Engineer: The target is a bacterial ABM domain-containing protein, and the binder is a helical minibinder of 63 residues.

Target sequence: MKVKTLLIGGLFMLGSNAAKAGDVFEIVSFKFKENVSMEDQKKALEKLNTCVKKYEGFKSREYYFSKESNSWIDSVVWTSSEDAKKAAEQIMKDPETGKIFSLMDDKSMVFSHYERVGGTRK

Starting binder: QFAYLARAAKKALKEFQKKLKELEEGEDDEEGMSEEEREEKIEKTKGQIAGAKFWLRVFQRQQ

Structure prediction before any mutation:
Amino acid sequence: MKVKTLLIGGLFMLGSNAAKAGDVFEIVSFKFKENVSMEDQKKALEKLNTCVKKYEGFKSREYYFSKESNSWIDSVVWTSSEDAKKAAEQIMKDPETGKIFSLMDDKSMVFSHYERVGGTRK
Amino acid sequence: QFAYLARAAKKALKEFQKKLKELEEGEDDEEGMSEEEREEKIEKTKGQIAGAKFWLRVFQRQQ
């Protein structure tokens, strides 16, 4: 039975926000290897946009650079912990992402998942 | 915990290393594979190995 999904979808979209209860925030802190230029670091991270957004449960991605620590934060929002884990498993087999990650210093990487507890944003 | 992902990375790494050995040592599984096609598969598989190694190290360290 093909019910009126449009009607139900409209009701659930009222009052929506960018992040909801249940969302998982994947926060990755890392550095690139010393021989990788800033231009190549930016290119590598931009290329990951195309790779990550195709996986089920992807909501958004932002990444930031700190001159003080010469390091990056990569923040990805997933709809669930299960989706985040599935995406991680698929990404590690992806030939395009493997070349990108080979530019990074794995010993510097801290990979963590968080749930949103609060915040004040417009 | 990331123990499951560490195991998945290790399994993937072994699979890709075996595939690379087959490609490089001439056990040709497909009739009509060109030299260009073989080299493309080799480069792809090397990328997959690099990725699997990277994540295996990350997930094992964070167990």

Where does it sit?

Analyst: Its two helices lie across the target's helical stretch from S81 to K107 and the strand from V110 to H113. Any residue I mention numbered above 80 is the target's, and the rest are the binder's. The structures are predicted, and every binding outcome is computed from them rather than measured.

Engineer: If F2L were made, would binding suffer?

Analyst: No, it is predicted to improve. F2, at the start of the first helix, rests against F111, whereas the smaller leucine only grazes it. The contacts don't explain the gain. We keep L2.

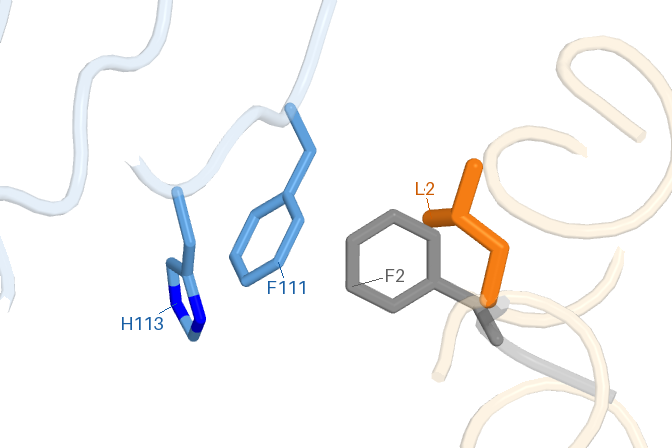
F2L beside target F111 and H113, with the old side chain gray, the new one orange and target residues blue. Only one of the repeated predictions is pictured each time, with dashes for its possible hydrogen bonds; some don't hold up in repeat predictions, and the text doesn't count them.

Engineer: Hypothetically, would Q48F+A50R+F59M make the binder worse or better?

Analyst: Far worse, in the prediction. In the second helix, F48 lies along K93, D94 and P95 but cannot make glutamine's hydrogen bond to the K93 backbone. R50 brushes the like-charged K99, and M59 still meets F111. The lost bond may matter, but no edit can be blamed alone.

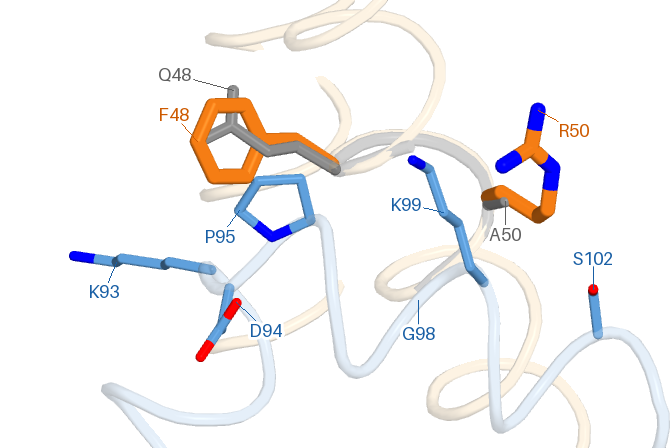
Q48F+A50R near target K93, D94, P95 and K99.

Engineer: We are deciding what to keep. Should Q1M bind worse than the best design so far?

Analyst: No, it is expected to bind better. The terminal glutamine's hydrogen bond to H113 gives way to methionine nestling against S81, K85 and H113, while L5 reaches E89. A flexible, nonpolar chain seems to suit this pocket. M1 carries forward.

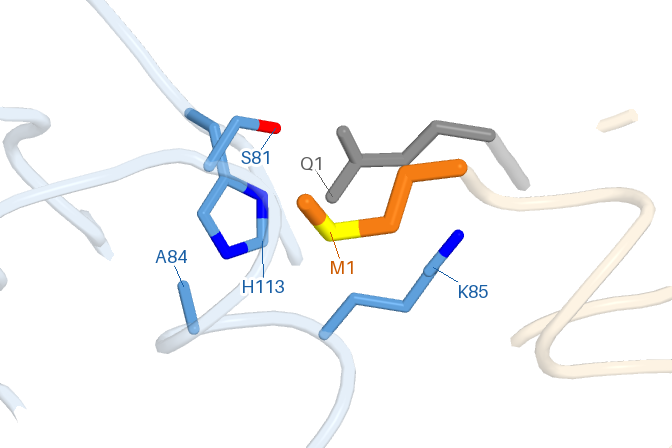
Q1M among target S81, A84, K85 and H113.

Engineer: Tell me if M1H+L2Y+R61K compromises binding.

Analyst: Yes, predicted binding is weaker. H1 has no lasting hold where methionine fitted. K61 keeps arginine's hydrogen bond to the M109 backbone but drops the one to D106. Y2 adds contact with F111 and hydrogen bonds to H113, apparently too little to compensate.

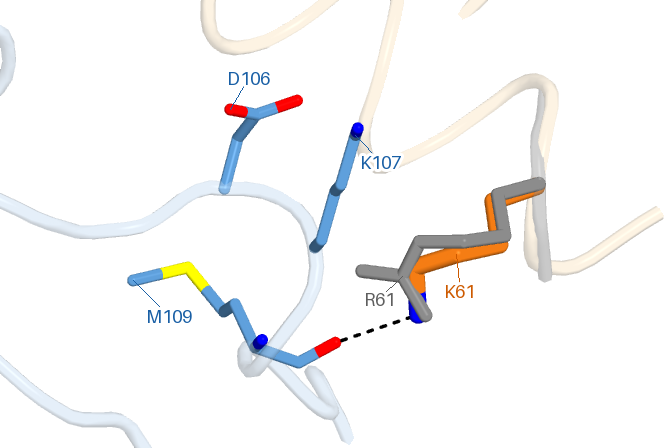
R61K beside target D106, K107 and M109.

Engineer: Any binding benefit from M1Y?

Analyst: None, it is a predicted liability. Tyrosine hydrogen-bonds to H113 and the K85 backbone, but loses methionine's contact with S81, and L5 leaves E89. As with glutamine, polar bonds here seem worth less than methionine's fit.

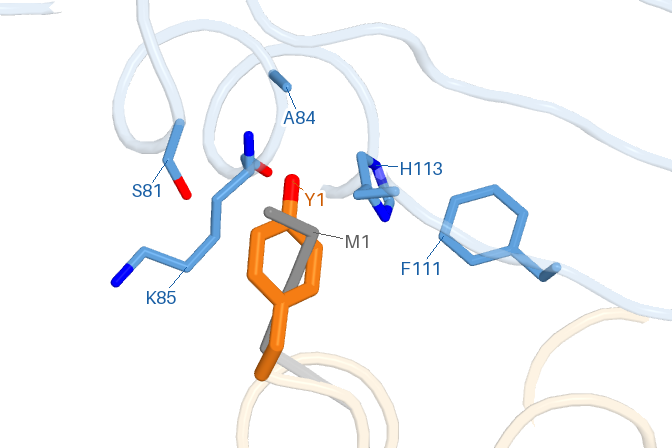
M1Y near target S81, K85, F111 and H113.

Engineer: If we made Q62V, would binding suffer?

Analyst: Yes, the modelled binding weakens. Q62, at the end of the second helix, lies against V110 and F111 and hydrogen-bonds to the F111 backbone. Valine only skims that strand, and its side chain cannot make the bond, which probably explains the loss.

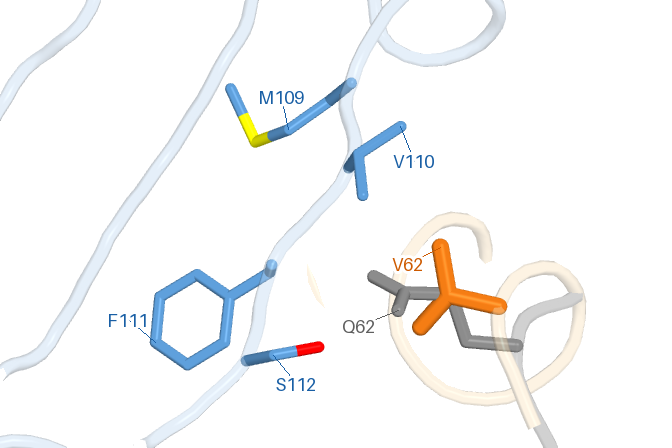
Q62V along target M109, V110, F111 and S112.

Engineer: Would A8L+F16L+F54H make it worse or better?

Analyst: Far worse, by prediction. L8 adds M92 to alanine's contact with E89, but L16 loses the ring's hold on K93. H54 gives up M104 and puts a polar ring against F101 and M109. Either loss could contribute, and this mutant cannot separate them.

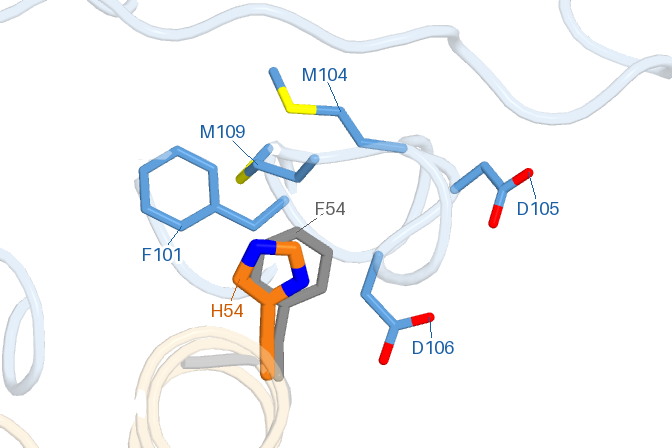
F54H near target F101, M104, D106 and M109.

Engineer: Should the K14E+G47P+A52T mutant bind worse than the best design so far?

Analyst: No, it is predicted to bind better. Position 14 stays off the target either way. G47 and A52 make only glancing contact, whereas P47 settles against P95 and K99, and T52 against M92 and K93. Filling those gaps plausibly helps, though no edit is isolated. All three carry forward.

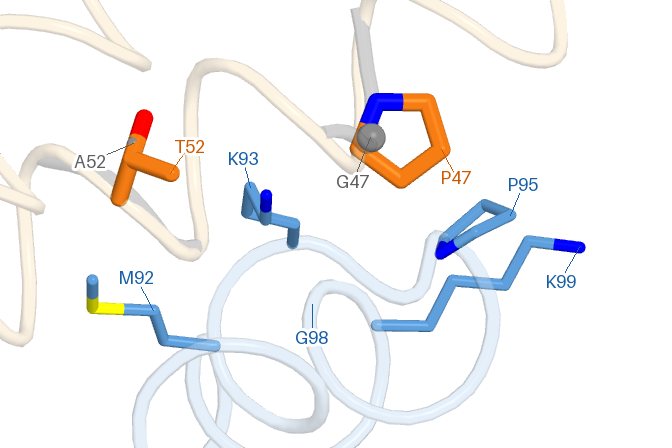
G47P+A52T facing target M92, K93, P95 and K99.

Engineer: Tell me whether L2F+A50Q+V58I compromises binding.

Analyst: It does, in the prediction. F2 and I58 both gain contact with F111, while L5 and Q62 lose theirs and R61 leaves K107. Q50, like alanine, hardly reaches S102. Crowding around F111 is one possibility, consistent with the earlier preference for L2.

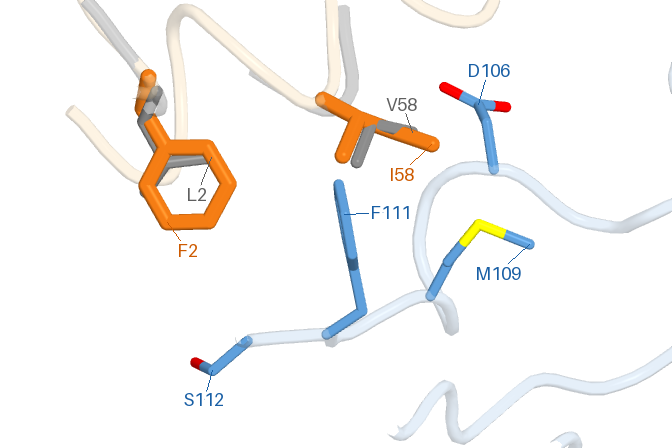
V58I+L2F near target D106, M109 and F111.

Engineer: Does V58K bring any binding benefit?

Analyst: None, the predicted loss is large. Valine sits against D106 and M109. Lysine hydrogen-bonds to the M109 backbone but leaves D106, and L5 comes away from E89 and F111. A long, charged chain probably fits this spot poorly.

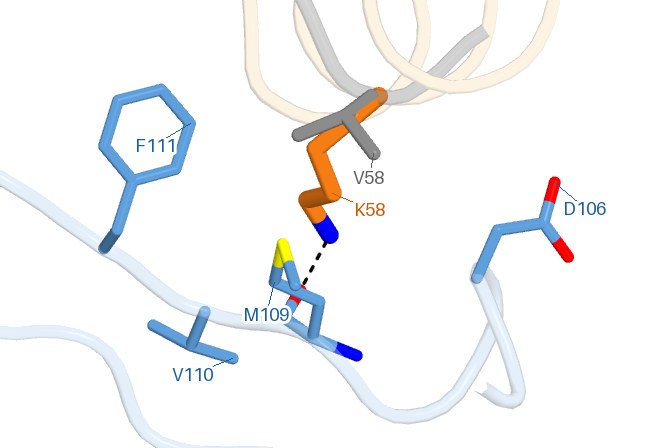
V58K near target D106, M109, V110 and F111.

Engineer: If F16W were made, would binding suffer?

Analyst: Yes, predicted binding falls sharply. F16, in the first helix, lies against K93, but the larger tryptophan only grazes K93 and M92. K44 and P47 also lose P95, suggesting that the bulkier ring disturbs how the neighboring helix sits.

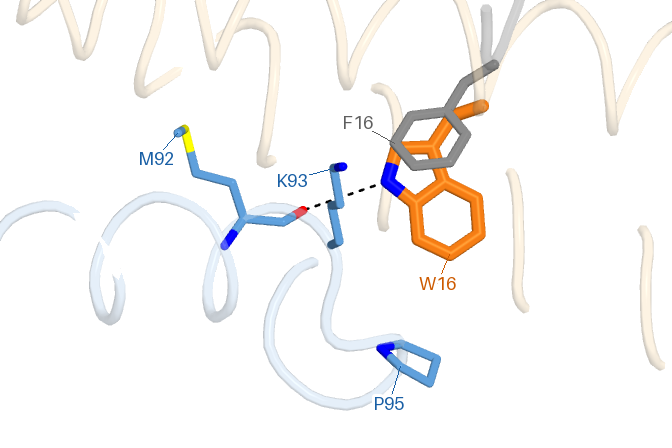
F16W near target M92, K93 and P95.

Engineer: Hypothetically, is F59W worse for binding or better?

Analyst: Neither, it is predicted to be about the same. Tryptophan keeps phenylalanine's contacts with M92 and F111 and adds A88, while T52 loses K93. There seems to be room for a larger ring, without a net reward. F59 stays.

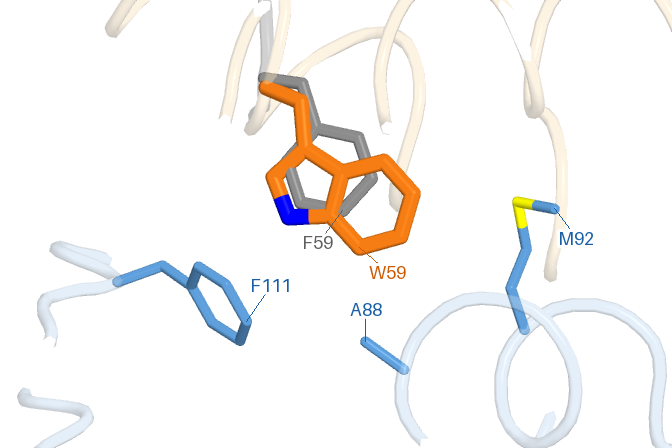
F59W facing target A88, M92 and F111.

Engineer: Should we expect V58R to bind worse than the best design so far?

Analyst: Yes, the prediction is far worse. Arginine leaves D106, stretches along M109, V110 and F111, and hydrogen-bonds to the M109 backbone. R61 loses its own bond there, though it gains a salt bridge with D106. Like lysine, arginine seems to disrupt a spot suited to compact valine.

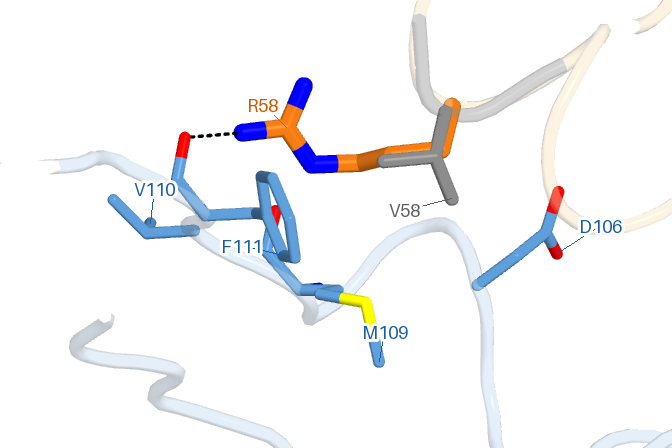
V58R near target D106, M109, V110 and F111.

Engineer: Tell me if Y4R+Q48R+Q62M compromises binding.

Analyst: Yes, the computed binding is poorer. R4 gives up tyrosine's contacts with K85 and E89, including the E89 hydrogen bond, and brings positive charge close to K85. R48 preserves glutamine's contacts. M62 still lies on the strand but lacks the F111 backbone bond. Positions 4 and 62 are both plausible culprits.

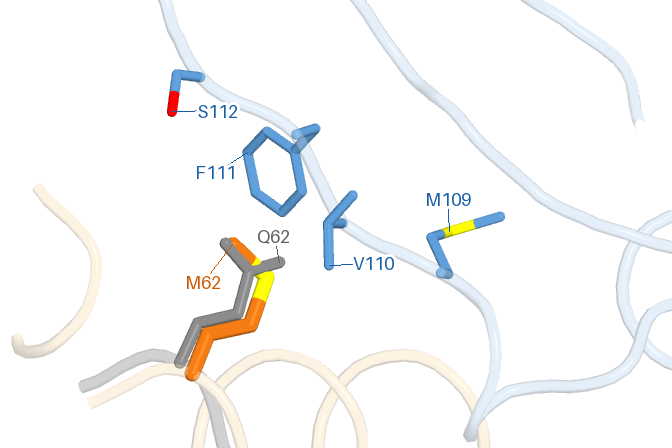
Q62M along target M109, V110, F111 and S112.

Engineer: Any benefit to binding from Q48T?

Analyst: No, it is predicted to hurt. Threonine touches K93 but loses both the backbone hydrogen bond and the contact with P95. It is polar, like glutamine, but probably too short for the job.

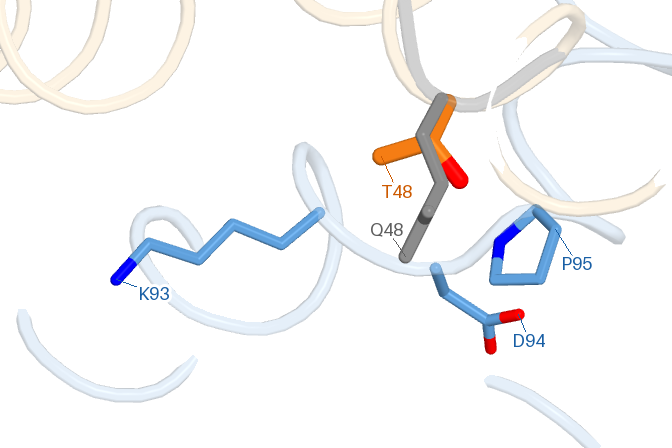
Q48T near target K93, D94 and P95.

Engineer: With Q62R, would binding suffer?

Analyst: Yes, it is expected to weaken. Arginine can donate hydrogen bonds, yet here it makes no lasting target contact, and a new salt bridge between R61 and D106 doesn't make up the difference. Valine, methionine and arginine all forfeit the F111 backbone bond, which suggests that it matters.

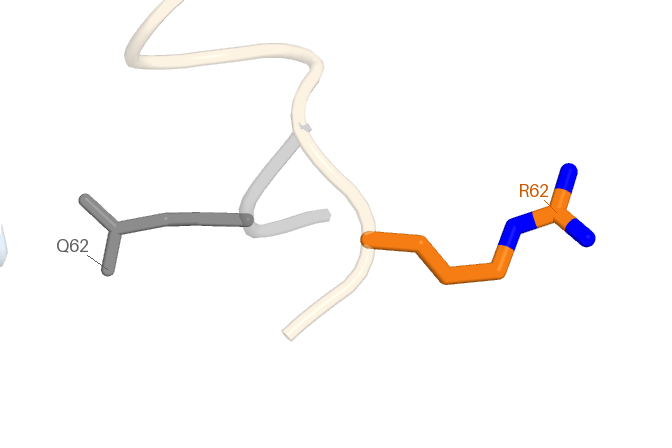
Q62R, with the old binder laid onto the new pose and no target residue close enough to be drawn.

Engineer: Would F16Q+W55T+R57Y leave binding worse or better?

Analyst: Far worse, as modelled. Q16 only brushes K93. T55 keeps M92 and F101 but falls short of M109 and F111, which tryptophan also covers. Y57 touches D106 and K107 but cannot form arginine's salt bridge with D106. Each edit removes something, so their shares are unclear.

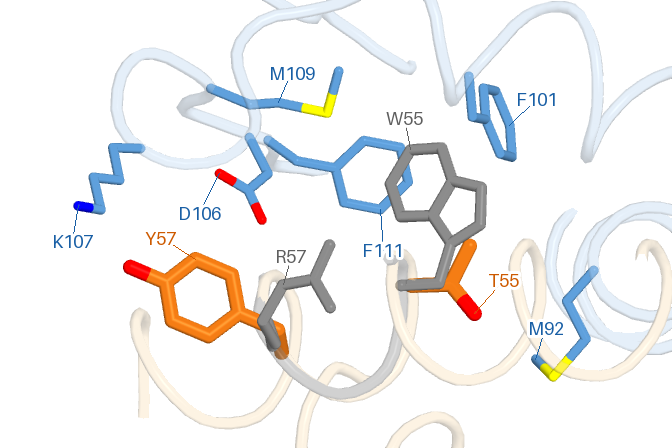
W55T+R57Y near target M92, F101, D106, M109 and F111.

Engineer: Which design comes out best overall?

Analyst: The one carrying Q1M+F2L+K14E+G47P+A52T. It is predicted to bind far better than the starting design, with a confidently modelled interface.

Final binder: MLAYLARAAKKALEEFQKKLKELEEGEDDEEGMSEEEREEKIEKTKPQIAGTKFWLRVFQRQQ

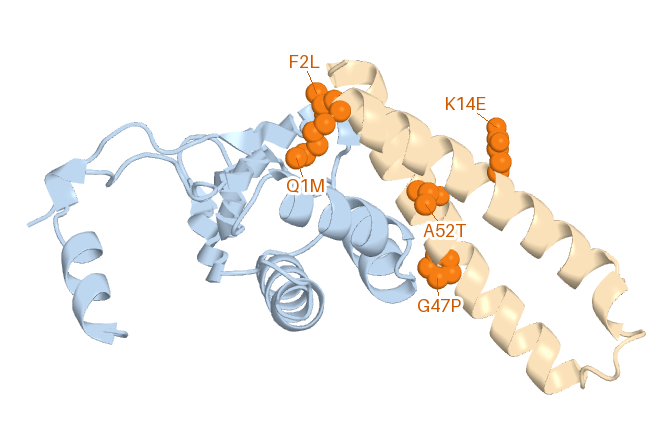
The whole final complex, with the target pale blue, the binder pale orange and side chains that differ from the start as orange spheres.

Engineer: So what does this target want from a binder?

Analyst: The predictions favor a nonpolar core of F54, W55, V58 and an aromatic at 59, covering the target's M92, F101, M104, M109 and F111. At the binder's N-terminus, they prefer methionine against K85 and H113, followed by leucine rather than phenylalanine. F16 suits K93, and the compact P47 and T52 fill gaps near P95 and M92.

Around that core, they favor polar side chains with the right reach: Q48 to the K93 backbone, Q62 to the F111 backbone, Y4 to E89, R57 to D106, and R61 to the D106 and M109 backbone. The evidence for positions 4, 47, 52, 54, 55, 57 and 61 comes only from combined edits, so it is less certain.

They disfavor long, positive side chains at 58, tryptophan at 16, tyrosine at 1, and replacements at 48 or 62 that give up the backbone bonds. An added contact or hydrogen bond often fails to pay when it unsettles the neighbors.